Client: The target is TnpV, a protein from Eubacteriales, or possibly one domain of it. Where does the nanobody sit?

Target sequence: MQKLAPHYTDEKTGIAYTLVGDYYLPDFSLAVESEPQEEYVIGRYGRMRANYLKNHRRTLYSGLLMSGKLHEHLHEVEERAMRQVEDIVQHFAKTEGTDERLKAENQMRWVGLMNNYRHCAEEIVLKEVVFE

Starting nanobody: QVQLQESGGGLVQAGGSLRLSCAVSGSSFSIDSVDWYRQAPGKQRELVASLQSDDLTYYADSVKGRFTITRDNAKNTVYLQMNSLKPEDTAVYYCHADLESRENGVPLPGYWGQGTQVTVSS

Predicted complex (target, then binder):
């Protein structure tokens, strides 16, 4: 279970530090980070976007973090990805007749079909929206 | 074949409590993380709570302090405890789970359950 602590305070100086990537940064140098965010919640696509930026688009990640726009960006990507996936899934369901009647008559088949449509939709949407 | 199922919904009076379950059937997969969503008629699906792979939990402002998400790895199940329920919590609740193969730990695509209705009467 355990990992490096996400925060600590240097007792000698009184400066608090936050783990950002592989480095502890003093909190006052994280002014752009403004935390927030204690309470916002972000779903799977937003978390995937954050990981993608951190590992594959470091300059963009740092720019968003330093300008205080990272959470806004992740939320926007999450919402756009969710909407696009839902639109595609609904299109597949309509085209193939996967409706509430099937759900009532054979829930297991309905769930399986809907998850298959979602996986297909995600292949498109992740590449075009989340991993760009 | 992966099967993810929500349960525990029902009708409850305002102020009451329900506990929803999100369970993966079979022994081949374990739950890595779960997001709980809800969808009221005519509205878009909204994220209400998340249990992430590092076991940290997150909640939407509208449910914070009232909902608690917990995990029971032995039962391969994640719960959403909903207290102090209000009529505006009425919705179909869905779990979306990221899974791993127990054999080799390889991540799988995420899966949705069928949804469970929660109705809160005044």

Consultant: It covers the target's loop from E39 to G43 and helical residues including R44, R47, M82, N115 and H119. Numbering runs sequentially along each chain, with no antibody scheme. All structures and binding effects here are computed estimates that no experiment has checked.

Client: Each mutant builds on the template, the best design so far. What about S33->A with G110->D? In CDR1, S33 grazes target R47; in CDR3, G110's backbone hydrogen-bonds to target H119.

Consultant: The modelled interaction gets much weaker. No reliable pose emerges, so neither mutation can be singled out.

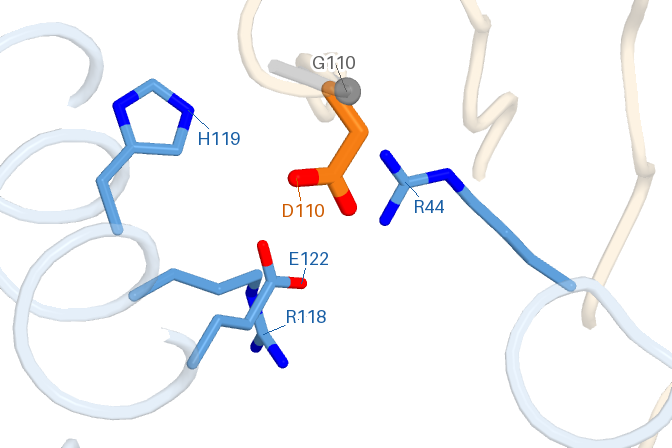
G110->D overlaid on the template pose near target R44 and H119, with the old side chain gray, the new orange and target residues blue. The close-ups each come from a single predicted structure, whose polar contacts are dashed; the text counts only contacts that most of the models share.

Client: And G110->V with Y111->F? Neighboring Y111 rests against target N115 and H119.

Consultant: The pair is predicted to destabilize the complex greatly, leaving its arrangement uncertain. Valine's branching or the lost hydroxyl might be responsible.

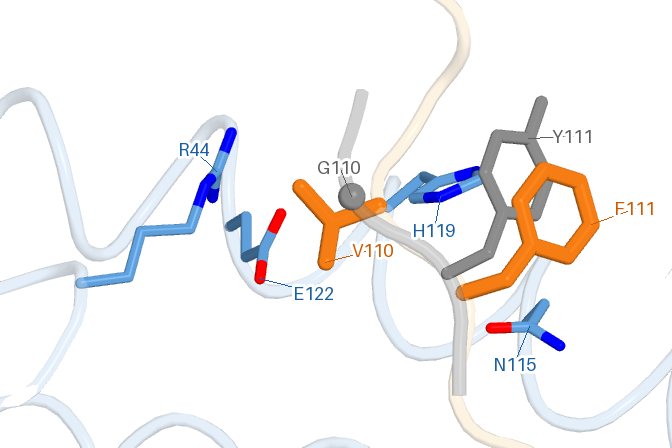
G110->V and Y111->F overlaid near target N115 and H119.

Client: Take D35->S with D98->E. CDR1's D35 forms a salt bridge with target R47 and hydrogen-bonds to target R44's backbone; CDR3's D98 pairs with R44's charge.

Consultant: Predicted binding falls sharply, without a dependable pose. Serine removes a charge and glutamate moves one outward, possibly spoiling the arginine pairings.

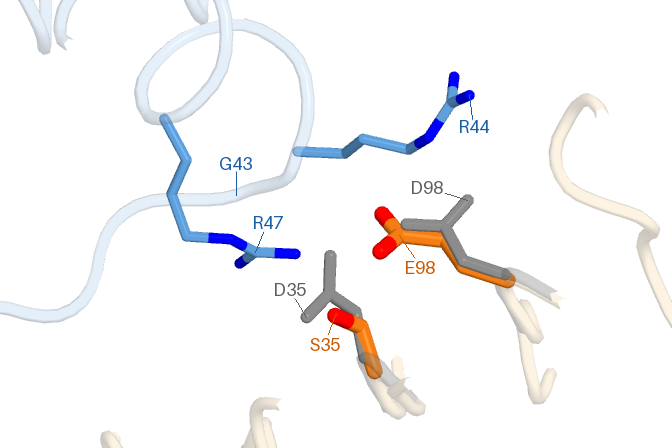
D35->S and D98->E overlaid near target R44 and R47.

Client: How about S50->Y with G110->Q? S50, in CDR2, hydrogen-bonds to target R47, as G110 does to target H119.

Consultant: The modelled interaction becomes far weaker, with no trustworthy placement. Tyrosine may be too bulky for the serine's space.

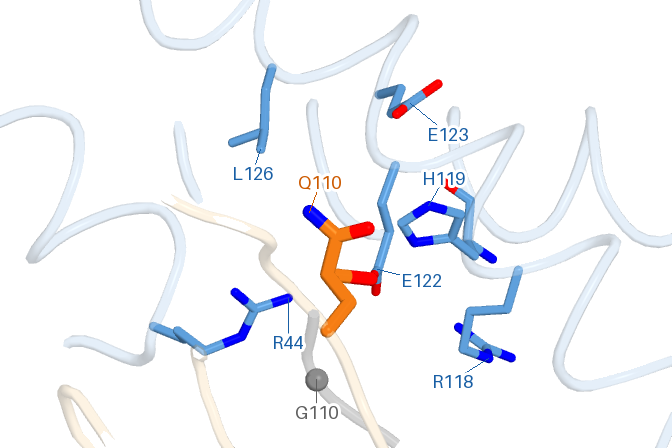
G110->Q near target R44, H119 and E122.

Client: What of D35->W and Y111->R, at the contacts with target R44 and R47, and N115 and H119?

Consultant: Heavy destabilization is predicted, and no clear pose. Losing an acid while adding a positive charge probably suits this arginine-rich surface poorly.

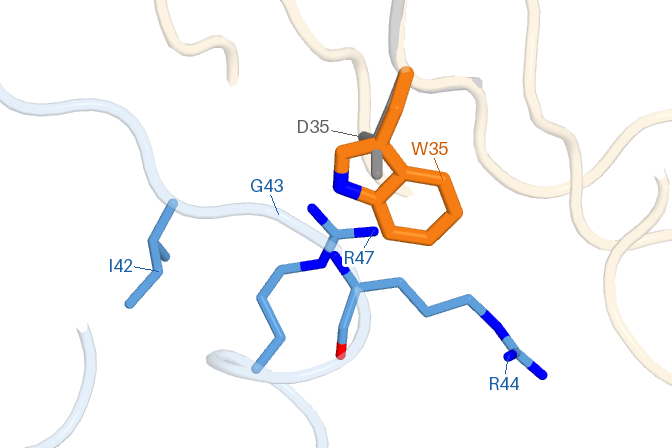
D35->W overlaid near target R44 and R47.

Client: Suppose D98->Y joins Y111->H, changing the partners of target R44 and of N115 and H119.

Consultant: Again the modelled interaction is much weaker and the pose unresolved. Tyrosine cannot replace the salt bridge, which may matter.

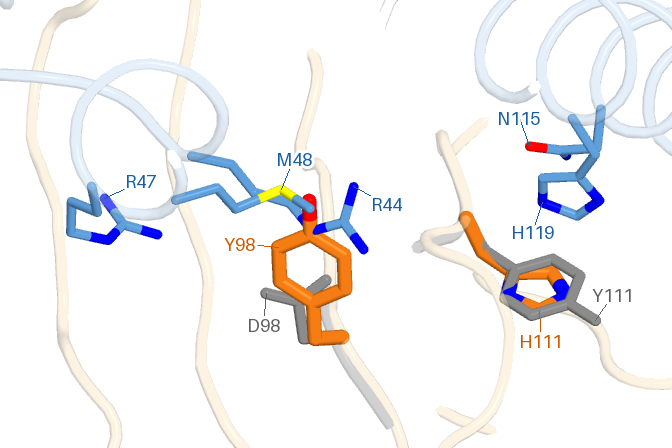
D98->Y and Y111->H overlaid near target R44 and H119.

Client: What about Y58->R with E100->L? CDR2's Y58 lies against target V41, while CDR3's E100 has no lasting contact.

Consultant: The modelled interaction gets stronger, and this mutant becomes the template. R58 keeps V41 and reaches target E39, L100 makes no steady contact, and framework W112 gains target M82. Arginine's long, positive side chain plausibly suits a valine beside an acid, though the mutations aren't separated.

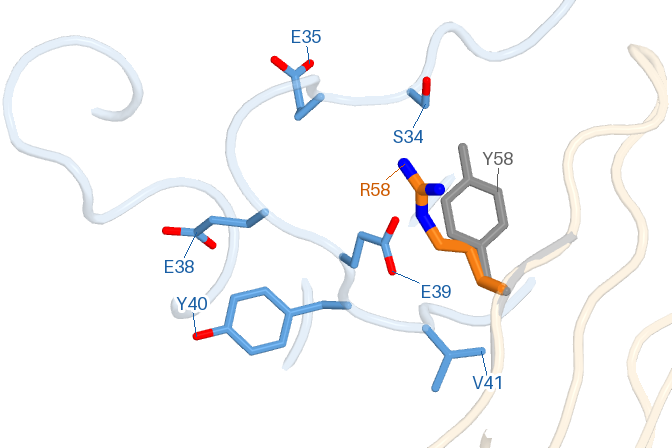
Y58->R near target E39 and V41, with the old binder overlaid on the new pose.

Client: On that template, how does S50->L with G110->Q fare, at the hydrogen bonds to target R47 and H119?

Consultant: It is predicted to destabilize the complex. L50 meets target V41, while Q110 touches target R44 and hydrogen-bonds to Y45 and E122. The nanobody shifts: its S33 and D98 gain bonds to target R47, but D35 loses both partners and Q3 leaves target M108. The gains apparently don't cover the losses.

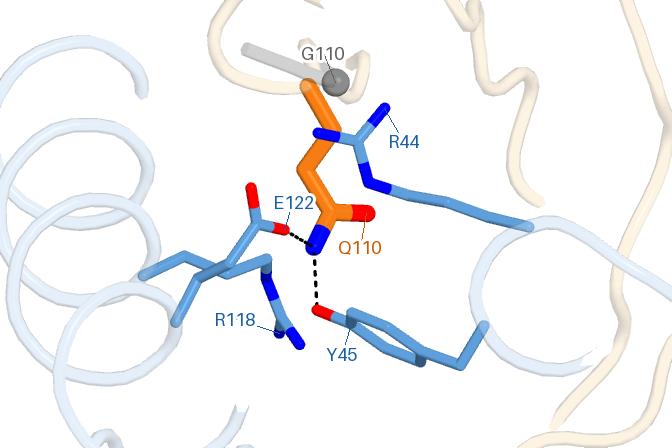
G110->Q near target R44, Y45 and E122.

Client: And D98->R with P109->L? D98 pairs with target R44, and CDR3's P109 leans on target H119.

Consultant: Modelled binding is far weaker, with no credible pose. An arginine facing R44 would likely repel it.

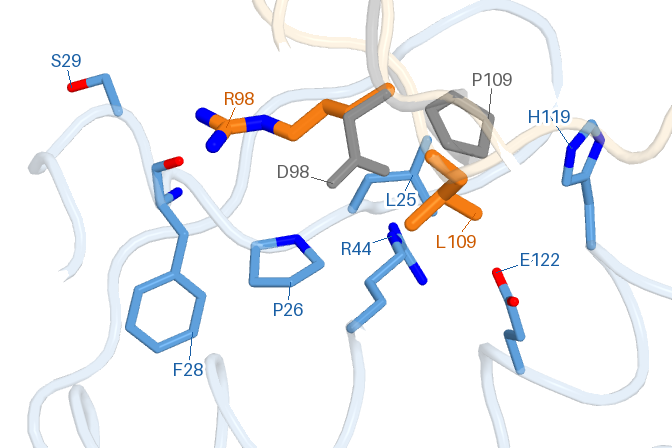
D98->R and P109->L overlaid near target R44 and H119.

Client: Consider S50->G with Q52->L, both CDR2 residues that contact target R47.

Consultant: The prediction is strong destabilization and no settled arrangement. Removing polar side chains may leave that arginine poorly accommodated.

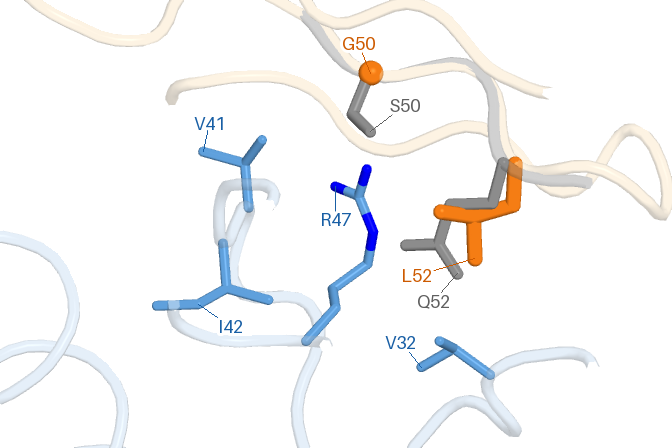
S50->G and Q52->L overlaid near target V41 and R47.

Client: What if D98->Y, facing target R44, comes with Y111->K, facing target N115 and H119?

Consultant: The modelled interaction weakens greatly, and placement is unreliable. As with histidine at 111, the lost acid and the lost tyrosine can't be disentangled.

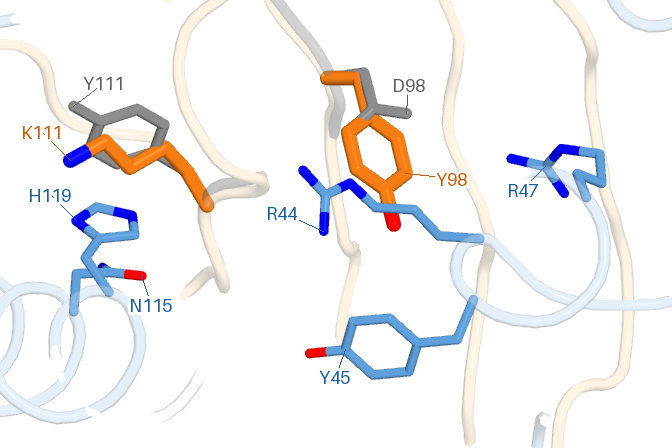
D98->Y and Y111->K overlaid near target R44 and H119.

Client: How about S33->D with D54->Y? S33 only brushes target R47, and CDR2's D54 has no stable partner.

Consultant: They are predicted to destabilize the complex severely, with no convincing pose. Such sparse original contacts don't explain it.

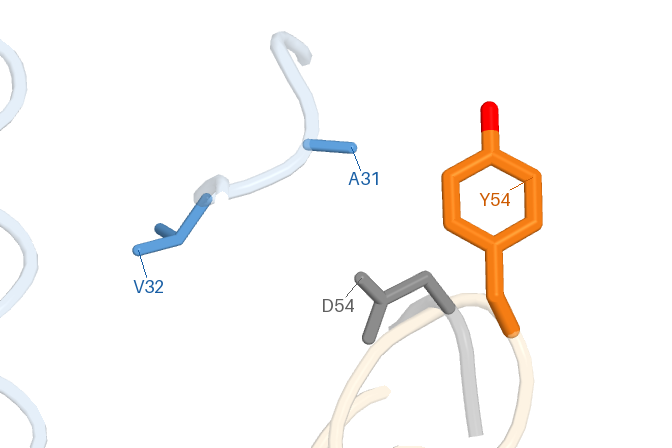
D54->Y overlaid near target A31 and V32.

Client: And S53->T with G110->L? CDR2's S53 makes no consistent contact; G110 has its backbone bond to target H119.

Consultant: Computed binding drops steeply, and the pose is undetermined. A greasy leucine may fit badly between target R44 and E122.

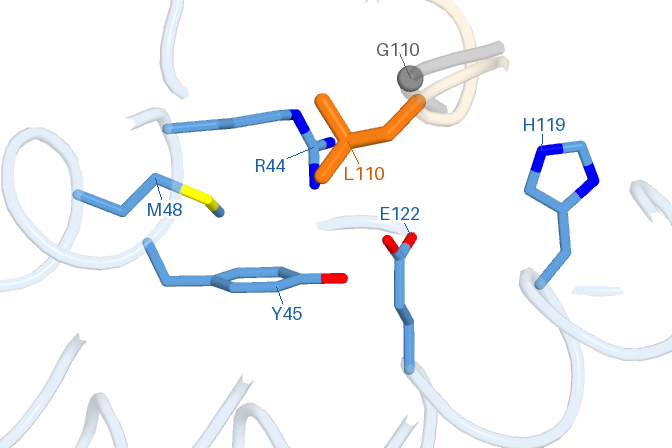
G110->L overlaid near target R44, H119 and E122.

Client: What about S33->R with D35->Y? Both sit by target R47, and D35 also bonds to target R44's backbone.

Consultant: A much weaker modelled interaction results, without a reliable pose. The pair probably replaces attraction to R47 with repulsion and bulk.

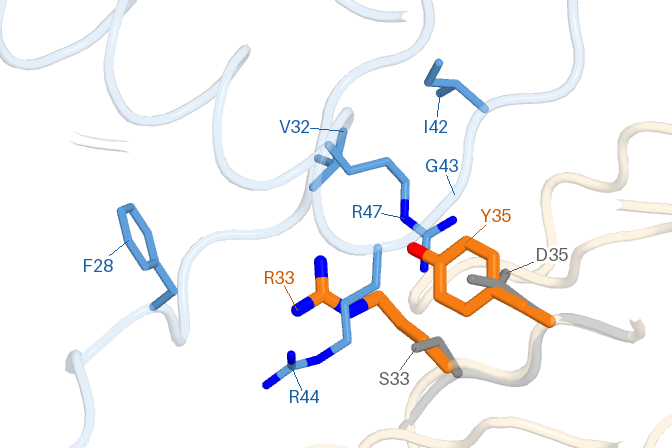
S33->R and D35->Y overlaid near target R44 and R47.

Client: Take P109->N with G110->D, both at target H119.

Consultant: This is predicted to stabilize the complex and becomes the template. Both H119 contacts persist, and D110 adds a salt bridge to target R44, which may outweigh its closeness to negative target E122. G110->D fared badly alongside S33->A on the starting design, so its effect may depend on context, or S33->A may have caused that loss.

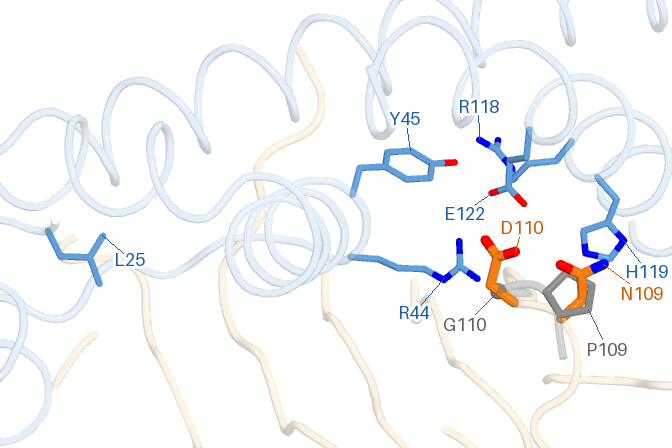
P109->N and G110->D near target R44, H119 and E122.

Client: And R58->N with N109->D? R58 touches target E39 and V41, and N109 touches target H119.

Consultant: Here the modelled interaction gets weaker. D109 keeps H119, but N58 loses E39 and scarcely reaches V41. Shorter reach could explain it, as could another acid near target E122.

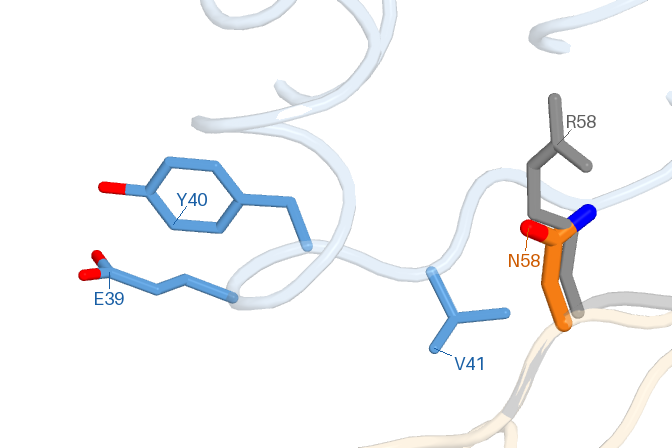
R58->N near target E39 and V41.

Client: What about S33->F, barely in reach of target R47, with R58->V, at target E39 and V41?

Consultant: A large destabilization is predicted. F33 lies against R47, and V58 keeps only V41. The pose moves, bringing nanobody Q44 to target E79 and R83, and nanobody D61 close to the like-charged target E39. Nanobody D35 loses its bond to target R44, Q52 leaves target R47, and Y111 leaves target N115. Phenylalanine's bulk may force the shift, but that isn't isolated.

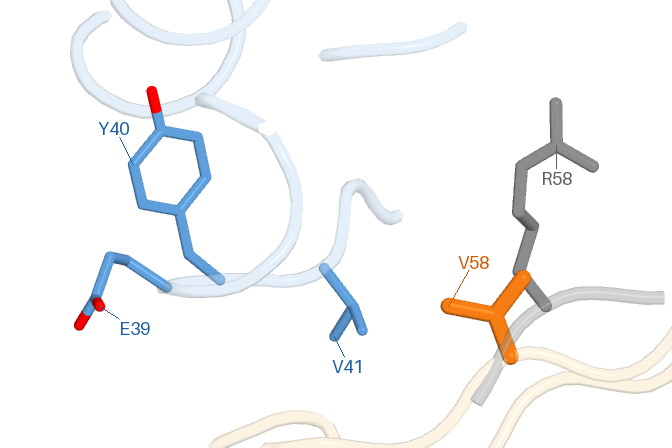
R58->V near target E39 and V41.

Client: Which design comes out best?

Consultant: The one carrying Y58->R, E100->L, P109->N and G110->D. Its modelled interaction is far stronger than the starting design's, with a confidently predicted interface.

Final nanobody: QVQLQESGGGLVQAGGSLRLSCAVSGSSFSIDSVDWYRQAPGKQRELVASLQSDDLTRYADSVKGRFTITRDNAKNTVYLQMNSLKPEDTAVYYCHADLLSRENGVPLNDYWGQGTQVTVSS

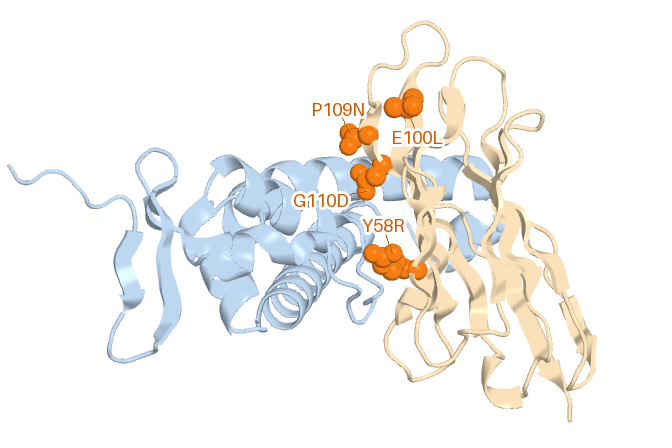
The final complex, with the target pale blue, the nanobody pale orange and changed side chains as orange spheres.

Client: So what does this target want from a binder?

Consultant: The predictions favor short acids at nanobody positions 35, 98 and, alongside N109, 110, facing target R44 and R47. They favor polar S50 and Q52 beside target R47, and a long, positive residue at 58 spanning target E39 and V41. Nanobody Y111 covers target N115 and H119, while framework Y37, L47 and W112 supply packing against target M82, V41 and I42.

They disfavor removing those acids, placing positive charges against the target's arginines, putting hydrophobic residues at 110, or replacing S33, S50 or Y111. Since every mutant changes two positions, these preferences remain inferences.